Side-chain changes in a minibinder against dihydrofolate reductase

The target was dihydrofolate reductase, the enzyme that reduces dihydrofolate to tetrahydrofolate. The site lay mostly toward its C-terminus, where a helical stretch bearing aromatic and acidic side chains adjoins several strands.

Target sequence: MIQLVFAHARNEFGSHDGMPWPRITQDFKNFKARTLGTTLVMGAKTFQSLRAPLPDRKHIVVSDNTRPLPKCKNGSLADYYVSPDNLEEELELWKNSEQHYSVIGGVALLKQAIPYASRIIHTDISYDRMQGTEVTQTLDEEFINDIWYYGEQVERHWYRIDETTSITENVLINNELTPWILN

Starting binder, 94 residues: MTIKLSDETFKKLVTRLKEEGFQVVYNGEDLNAEEAFKKAGPPVQFFLQYPSPDGNYKDVGVFVQRKGEYYLKLNKDKHEELKEKTLKLLKEVQ

Co-folded model of the target and the binder:
Amino acid sequence: MIQLVFAHARNEFGSHDGMPWPRITQDFKNFKARTLGTTLVMGAKTFQSLRAPLPDRKHIVVSDNTRPLPKCKNGSLADYYVSPDNLEEELELWKNSEQHYSVIGGVALLKQAIPYASRIIHTDISYDRMQGTEVTQTLDEEFINDIWYYGEQVERHWYRIDETTSITENVLINNELTPWILN
Amino acid sequence: MTIKLSDETFKKLVTRLKEEGFQVVYNGEDLNAEEAFKKAGPPVQFFLQYPSPDGNYKDVGVFVQRKGEYYLKLNKDKHEELKEKTLKLLKEVQ
């Protein structure tokens, strides 16, 4: 079973260790709660941005096999590496597996994985952009709108963080005959 | 069920829903029809909910903007009476 787990602020995208908005402890708690018991799947740049592998979860990294294996900042390797050429075959296997997989980013991997996902957990960050840092990754504006167009909402959890910052954790499932379609 | 709405129908429906005690929520803020319409810009979702006496809310559905169009998505298998009322109001404003 595949799920997507990510956060965004409008079209701004950020990984757990490389987000443009200020650090939000509740988002980290929610991310841990949603990904425990799953294997994390991520791109090379996302893995290289981590200080260390996230505790108690296996890491699968999508990386070109013609390059040195990506490492965390502390020098740690992932548990498994998958080449881009094999990724769609692996996504099909993971989709049909009894094991649970969480695709966490970057943007390109989320887009490639979404046709295989049965659940999407996304956190919508509302914050004062003047308190943020440089945006290095963006989502297409229609990516989130398409998720809501094709998905069925099953959970919504809103949190007020401070006077200018709030987050909404959304859980959507695909119960339709039509898969998530982003064209 | 996903229902396409014109801009006029969206504004009229939100107005009627709020008159009937529904809330249309964006980032924890309950909006009126003009405020919801002015919030246009991706990604945008407005949660259609009904307050409960215990301080909780019944999630009836979501308004979604996609490619400049508004859509109403009613939650599956939940709050059938409120969903029927929403559909009745929609029929009245179309």

All structures and binding outcomes here were computed, with designs compared by scoring their predicted interfaces, and nothing was measured.

In the starting model, the binder's Gln45, Phe47, Val62, Val64 and Lys73 gathered around target Trp148, while its Thr2, Arg66, Tyr71 and Lys73 met target Tyr149. Salt bridges joined binder Asp59 to target Arg156 and binder Arg66 to target Asp146. Each candidate was made from the best design so far and compared with it.

1. The first candidate put phenylalanine in place of Gln45 and glutamine in place of Tyr71. In the binder, Gln45 had reached from a loop to target Trp148, and Tyr71 from a strand to target Tyr149. The predicted effect was strongly negative, and the binder could not be placed reliably. Crowding near the tryptophan or loss of an aromatic contact could have been responsible.

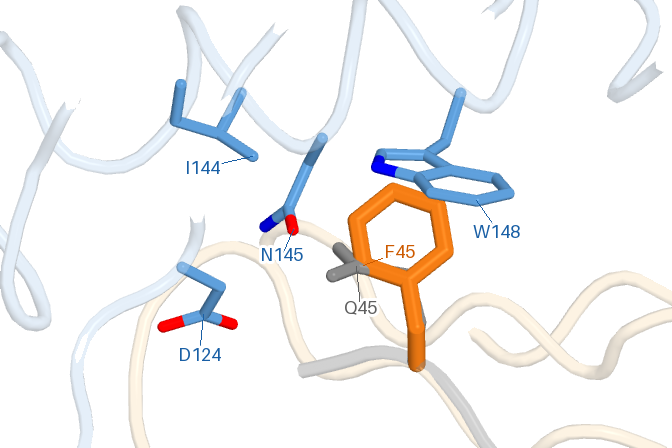
Phenylalanine in place of binder Gln45, overlaid on the earlier pose, with the old side chain gray, the new one orange and target Asp124, Ile144, Asn145 and Trp148 blue. Throughout, dashed lines are the polar contacts of just the one model drawn; the description keeps to bonds found in a majority of the models.

2. Next the binder received leucine in place of Lys73 and tyrosine in place of Asn75. The strand lysine had lain against target Trp148 and Tyr149 and hydrogen-bonded to the backbone of Tyr149 and Gly151, while the loop asparagine only grazed target Gln153. This candidate was far inferior by the score, with no dependable binding mode. Leucine cannot donate lysine's hydrogen bonds, a plausible cost, although the tyrosine may also have contributed.

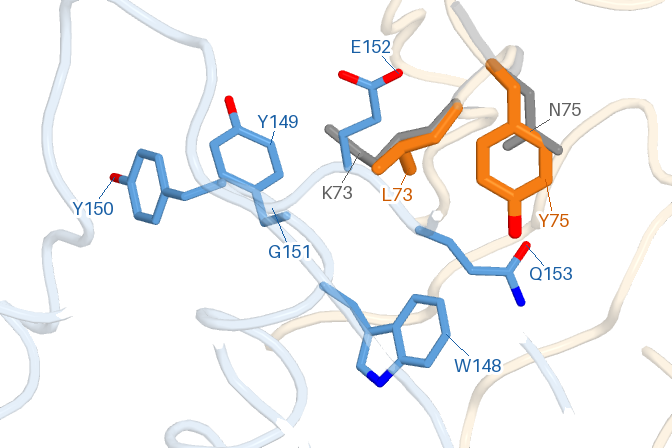
Leucine and tyrosine in place of binder Lys73 and Asn75, overlaid on the earlier pose beside target Trp148 through Gln153.

3. Isoleucine went in place of Val64, a binder strand residue resting against target Trp148. The predicted effect was strongly positive, and this became the best design so far. Ile64 kept that contact, and its extra carbon probably filled the space beside the indole more completely. Elsewhere, the backbones of binder Ala40 and Gly41 gained hydrogen bonds to target Arg10, and binder Arg66 settled against target Asn145.

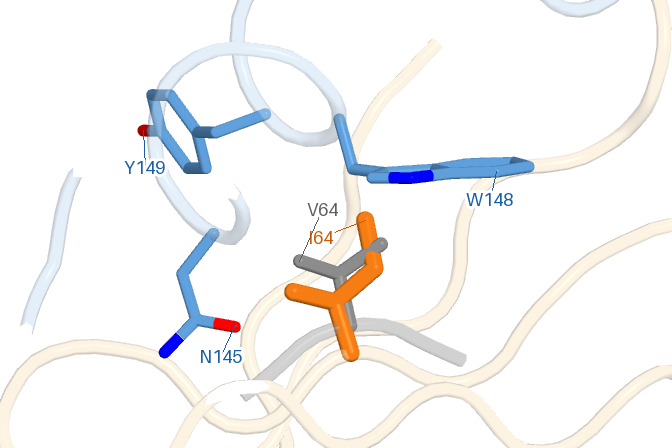
Isoleucine in place of binder Val64, with target Asn145, Trp148 and Tyr149.

4. With Ile64 carried forward, the binder took aspartate in place of Asn27 and asparagine in place of Val62. The loop asparagine had touched and hydrogen-bonded to target Ser126, and the strand valine had helped cover target Trp148. By the score the pair was far inferior, and its placement was uncertain. A polar amide may have suited the indole poorly, but its effect could not be separated from that of the new charge.

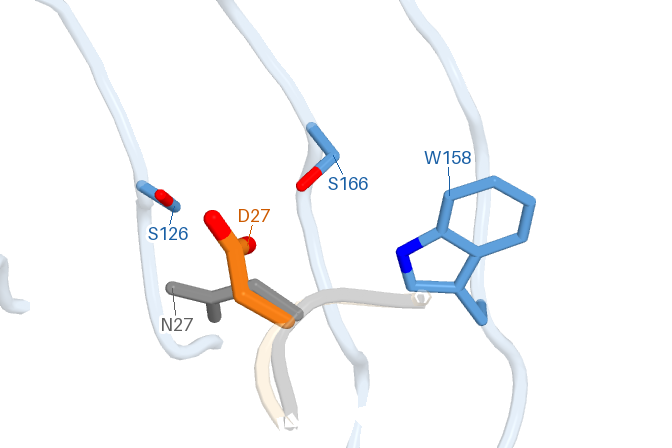
Aspartate in place of binder Asn27, overlaid on the earlier pose near target Ser126, Trp158 and Ser166.

5. This candidate had isoleucine in place of Gly41 and glutamate in place of Lys76, both in binder loops. The glycine backbone had bonded to target Arg10, and the lysine had leaned on target Glu152. A large negative effect was predicted, and no convincing complex emerged. Glutamate could have repelled Glu152, and a branched side chain could have restricted a turn that glycine allowed.

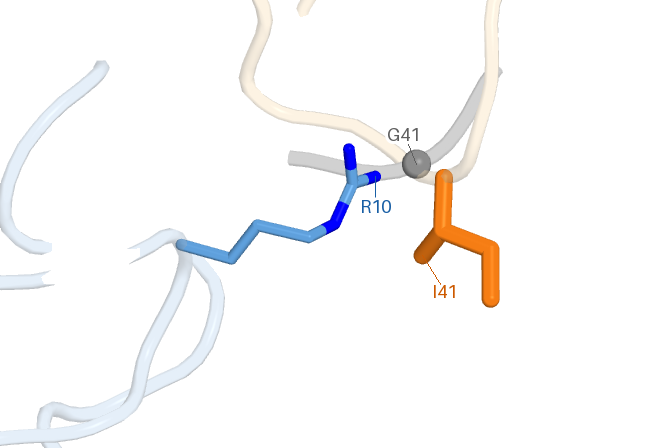
Isoleucine in place of binder Gly41, overlaid on the earlier pose beside target Arg10.

6. Methionine in place of Ala40 was paired with alanine in place of Lys67. These binder loop residues had made backbone hydrogen bonds to target Arg10 and Glu142, respectively, and the lysine also lay against that glutamate. The candidate proved far inferior by the score and lacked a trustworthy pose. Backbone bonds can survive substitution, so added bulk or the loss of positive charge near an acidic patch seemed likelier causes.

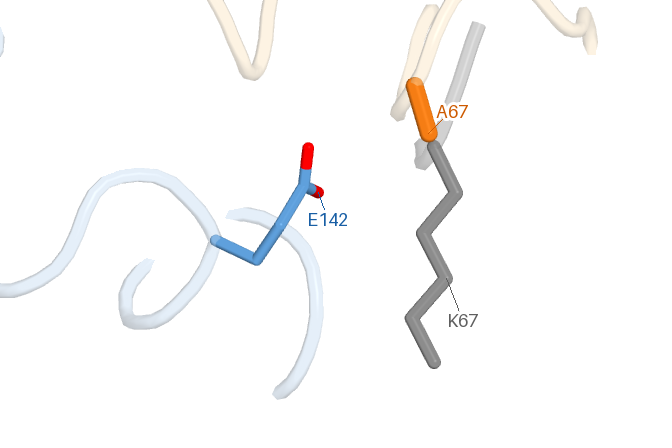
Alanine in place of binder Lys67, overlaid on the earlier pose beside target Glu142.

7. Serine was tried in place of Asn27, the binder loop residue that touched and hydrogen-bonded to target Ser126. Here the predicted effect was negative. Ser27 bonded to target Ser126 and Ser166 but no longer fitted closely against the former. The added hydrogen bond apparently did not make up for the shorter side chain.

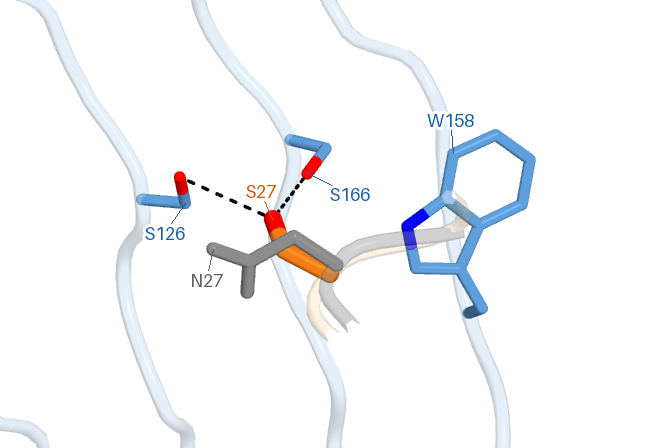
Serine in place of binder Asn27, with target Ser126, Trp158 and Ser166.

8. In the binder's loops, glycine in place of Ala40 accompanied tyrosine in place of Asn75. The alanine backbone had bonded to target Arg10, and the asparagine had just brushed target Gln153. The predicted effect was strongly negative, leaving the binder's position unresolved. Glycine may have loosened its loop, or the tyrosine, shared with candidate 2, may have been too bulky; neither was tested alone.

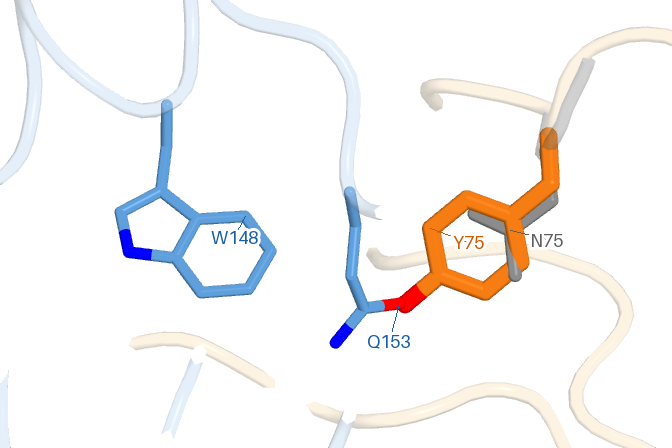
Tyrosine in place of binder Asn75, overlaid on the earlier pose near target Trp148 and Gln153.

9. The binder then carried histidine in place of Gln45, which had contacted target Trp148, and aspartate in place of Asn75, at the fringe by target Gln153. This combination was far inferior by the score and gave no reliable arrangement of the chains. A rigid ring may have fitted less well than flexible glutamine, or the new acid may have been unwelcome near an already acidic surface.

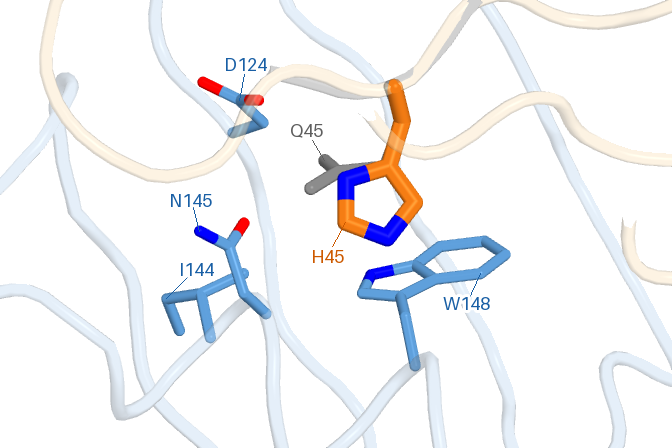
Histidine in place of binder Gln45, overlaid on the earlier pose among target Asp124, Ile144, Asn145 and Trp148.

10. Near the binder's N-terminus, leucine went in place of Thr2, which had rested on target Tyr149. The predicted effect was essentially neutral, and the change was not kept. Leu2 met the same ring, suggesting that extra hydrophobic surface added little at this position.

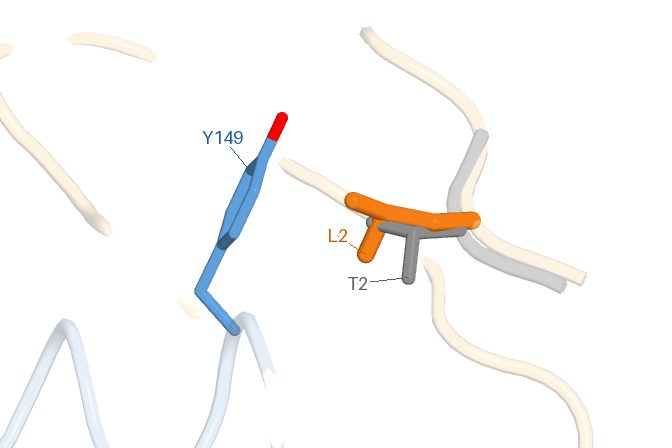
Leucine in place of binder Thr2, with target Tyr149.

11. Arginine was put in place of Leu74, a binder strand residue with no consistent target contact. By the score it was far inferior, and the complex could not be modelled with confidence. Interface contacts did not explain this. The leucine may have supported the binder's own fold, and with it the neighbouring Lys73.

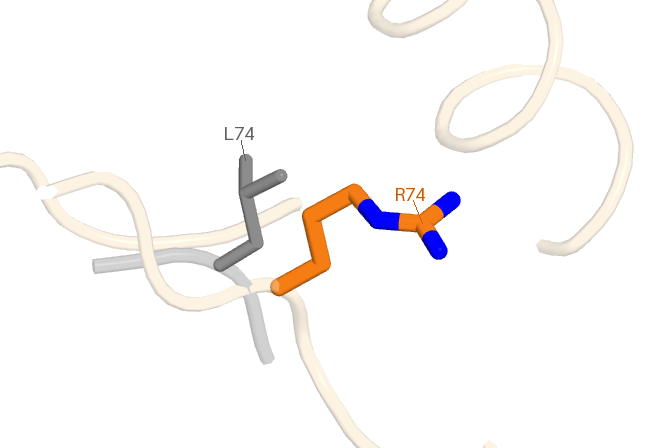
Arginine in place of binder Leu74, with no target residue near enough to be drawn.

12. This candidate put phenylalanine in place of both Pro43 and Ile64 of the binder. The loop proline had touched target Arg10 and Ile144, and the isoleucine target Trp148. It was superior by the score and became the best design so far. Phe43 kept the proline's partners and added target Asn11, Asp140 and Glu141, while Phe64 spanned target Trp148 and Tyr149. Binder Phe47 also reached target Gln153. However, binder Ala40 and Gly41 lost their bonds to target Arg10, and binder Asn27 its close fit against target Ser126. Broader aromatic packing probably outweighed those losses, though neither ring could be credited alone.

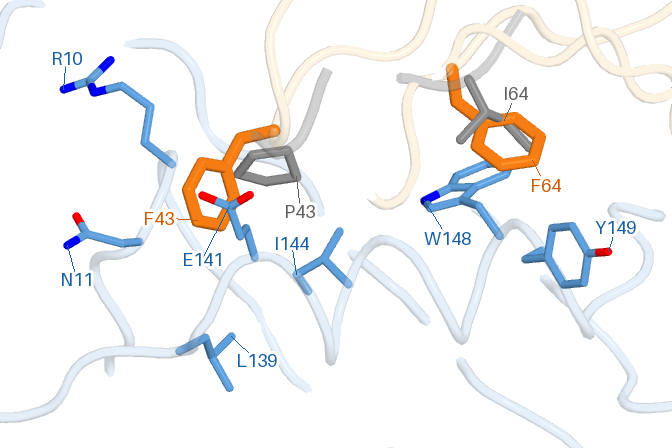
Phenylalanines in place of binder Pro43 and Ile64, with target Arg10, Asn11, Leu139, Glu141, Ile144, Trp148 and Tyr149.

13. On that background, arginine went in place of binder Phe43, whose ring had lain between the target's Arg10 loop and the helix bearing Glu141 and Ile144. The predicted effect was strongly negative, with no well-defined docking. Despite the nearby acids, this spot seemed to prefer a nonpolar ring, and target Arg10 may have repelled the new charge.

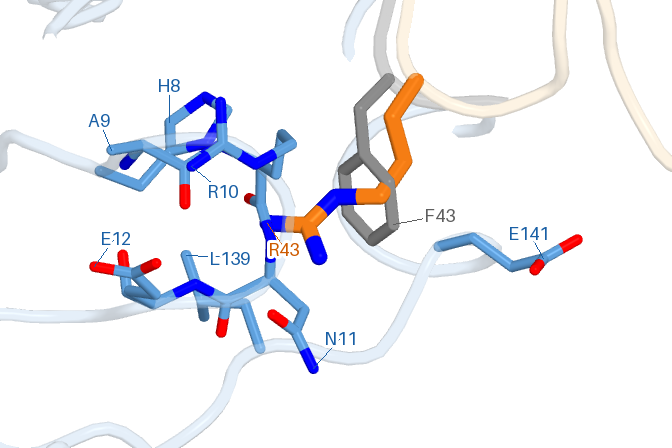
Arginine in place of binder Phe43, overlaid on the earlier pose near target His8 through Glu12, Leu139 and Glu141.

14. In the same binder loop, tyrosine was tried in place of Pro42, which had sat against target Glu141. The candidate was inferior by the score. Tyr42 touched the same glutamate and found no new partner, so the loop probably gave up proline's rigidity for little return.

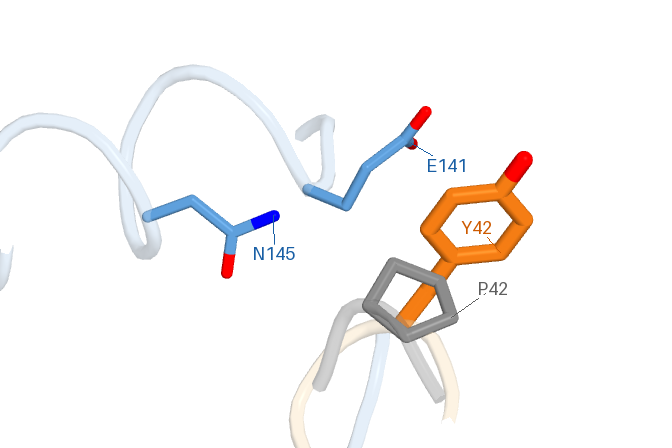
Tyrosine in place of binder Pro42, with target Glu141 and Asn145.

15. Proline in place of Thr2 came with leucine in place of Gln49. The binder's threonine had touched target Tyr149, and its strand glutamine had hydrogen-bonded to target Arg156. The predicted effect was positive, making this the best design so far. Pro2 stayed on Tyr149, and Leu49 lay against Arg156. The backbone of binder Pro42 gained a hydrogen bond to target Asn145, while binder Lys73 lost one to the backbone of target Trp148. Nonpolar contact may have suited an arginine already paired with binder Asp59, but proline could also have helped by stiffening the terminus.

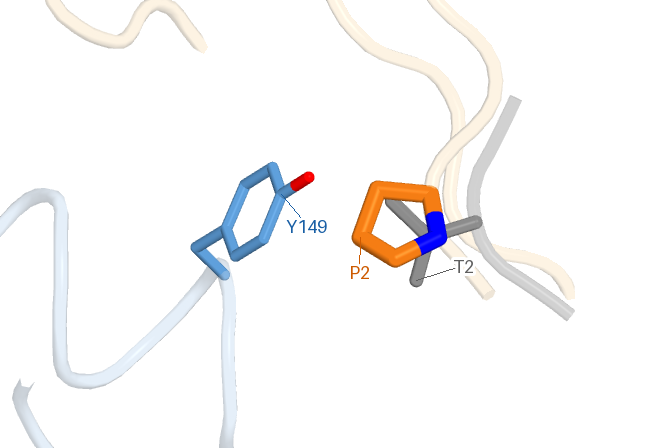
Proline in place of binder Thr2, with target Tyr149.

16. With both changes retained, aspartate went in place of binder Gln45, still lying against target Trp148. The result was far inferior by the score. Asp45 touched and hydrogen-bonded to Trp148 but sat close to target Asp124. Binder Phe43 gained contact with target Leu139, and binder Lys76 lost its backbone bond to target Glu152. Repulsion between the carboxylates probably outweighed the new hydrogen bond.

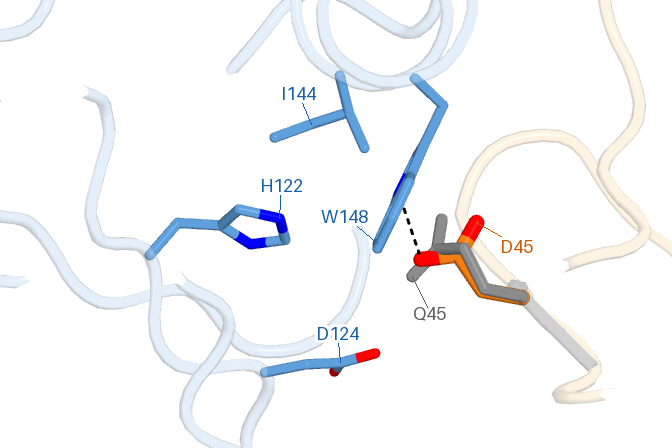
Aspartate in place of binder Gln45, with target His122, Asp124, Ile144 and Trp148.

17. Aspartate in place of Asn27 and asparagine in place of Val62 returned on the newer background. Binder Asn27 had by now been hydrogen-bonding to target Ser126 and Ser166, and binder Val62 still touched target Trp148. The predicted effect was negative, though less severe than in candidate 4. Asp27 kept those bonds, added one to target Trp158 and formed a salt bridge with target Arg160, while Asn62 remained against Trp148. Binder Lys73 gained a salt bridge to target Glu152 as binder Lys76 lost hold of it, and binder Lys78 bonded to the backbone of target Val154. The cost of a polar amide against the indole may have exceeded these gains, but the changes were never separated.

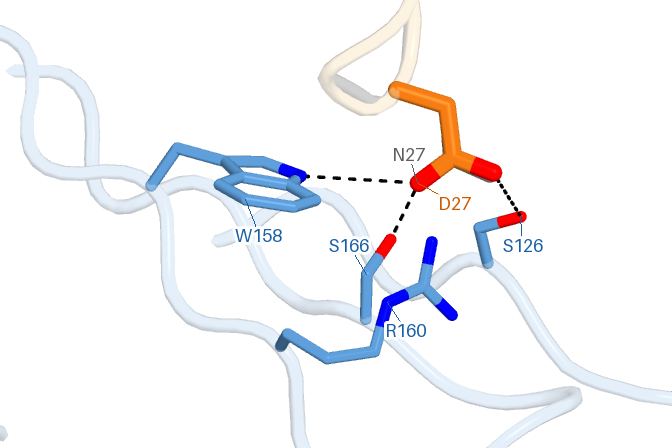
Aspartate in place of binder Asn27, with target Ser126, Trp158, Arg160 and Ser166.

The best design overall was candidate 15, which differed from the start by Pro2, Phe43, Leu49 and Phe64. It was far superior to the start by the score, and its interface was predicted with confidence.

Its sequence: MPIKLSDETFKKLVTRLKEEGFQVVYNGEDLNAEEAFKKAGPFVQFFLLYPSPDGNYKDVGVFFQRKGEYYLKLNKDKHEELKEKTLKLLKEVQ

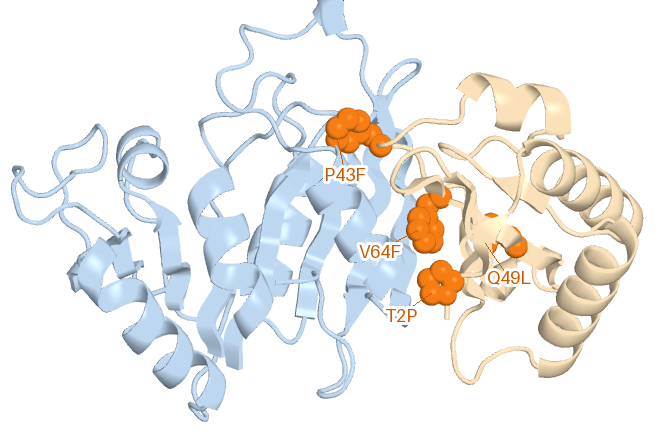
The whole final complex, with the target pale blue, the binder pale orange and the side chains that differ from the start as orange spheres.

Taken together, the predictions favored generous nonpolar cover for target Trp148 and Tyr149. Binder position 64 gave the clearest evidence: isoleucine alone was far superior to valine by the score, and phenylalanine, introduced alongside Phe43, reached both rings. The binder's Pro2, Phe47, Val62 and Tyr71 added to that cover. In the binder loop facing target Arg10 and the helix, the favored arrangement was proline at 42, an aromatic ring at 43 and neutral glutamine at 45. Around this core, the best model kept binder Asp59 and Leu49 on target Arg156, binder Arg66 on target Asp146, binder Lys73 on the backbone at the target helix's end, and binder Asn27 on target Ser126 and Ser166.

The predictions disfavored an acid at binder position 45, arginine at 43 or 74, tyrosine at 42 and serine at 27. Less certainly, because the changes came in pairs, they argued against making Val62 polar or giving up the binder's Tyr71, Lys67, Lys73 or Lys76. Extra hydrogen bonds alone were a poor guide to predicted binding, and the favored designs extended nonpolar contact while keeping charges complementary.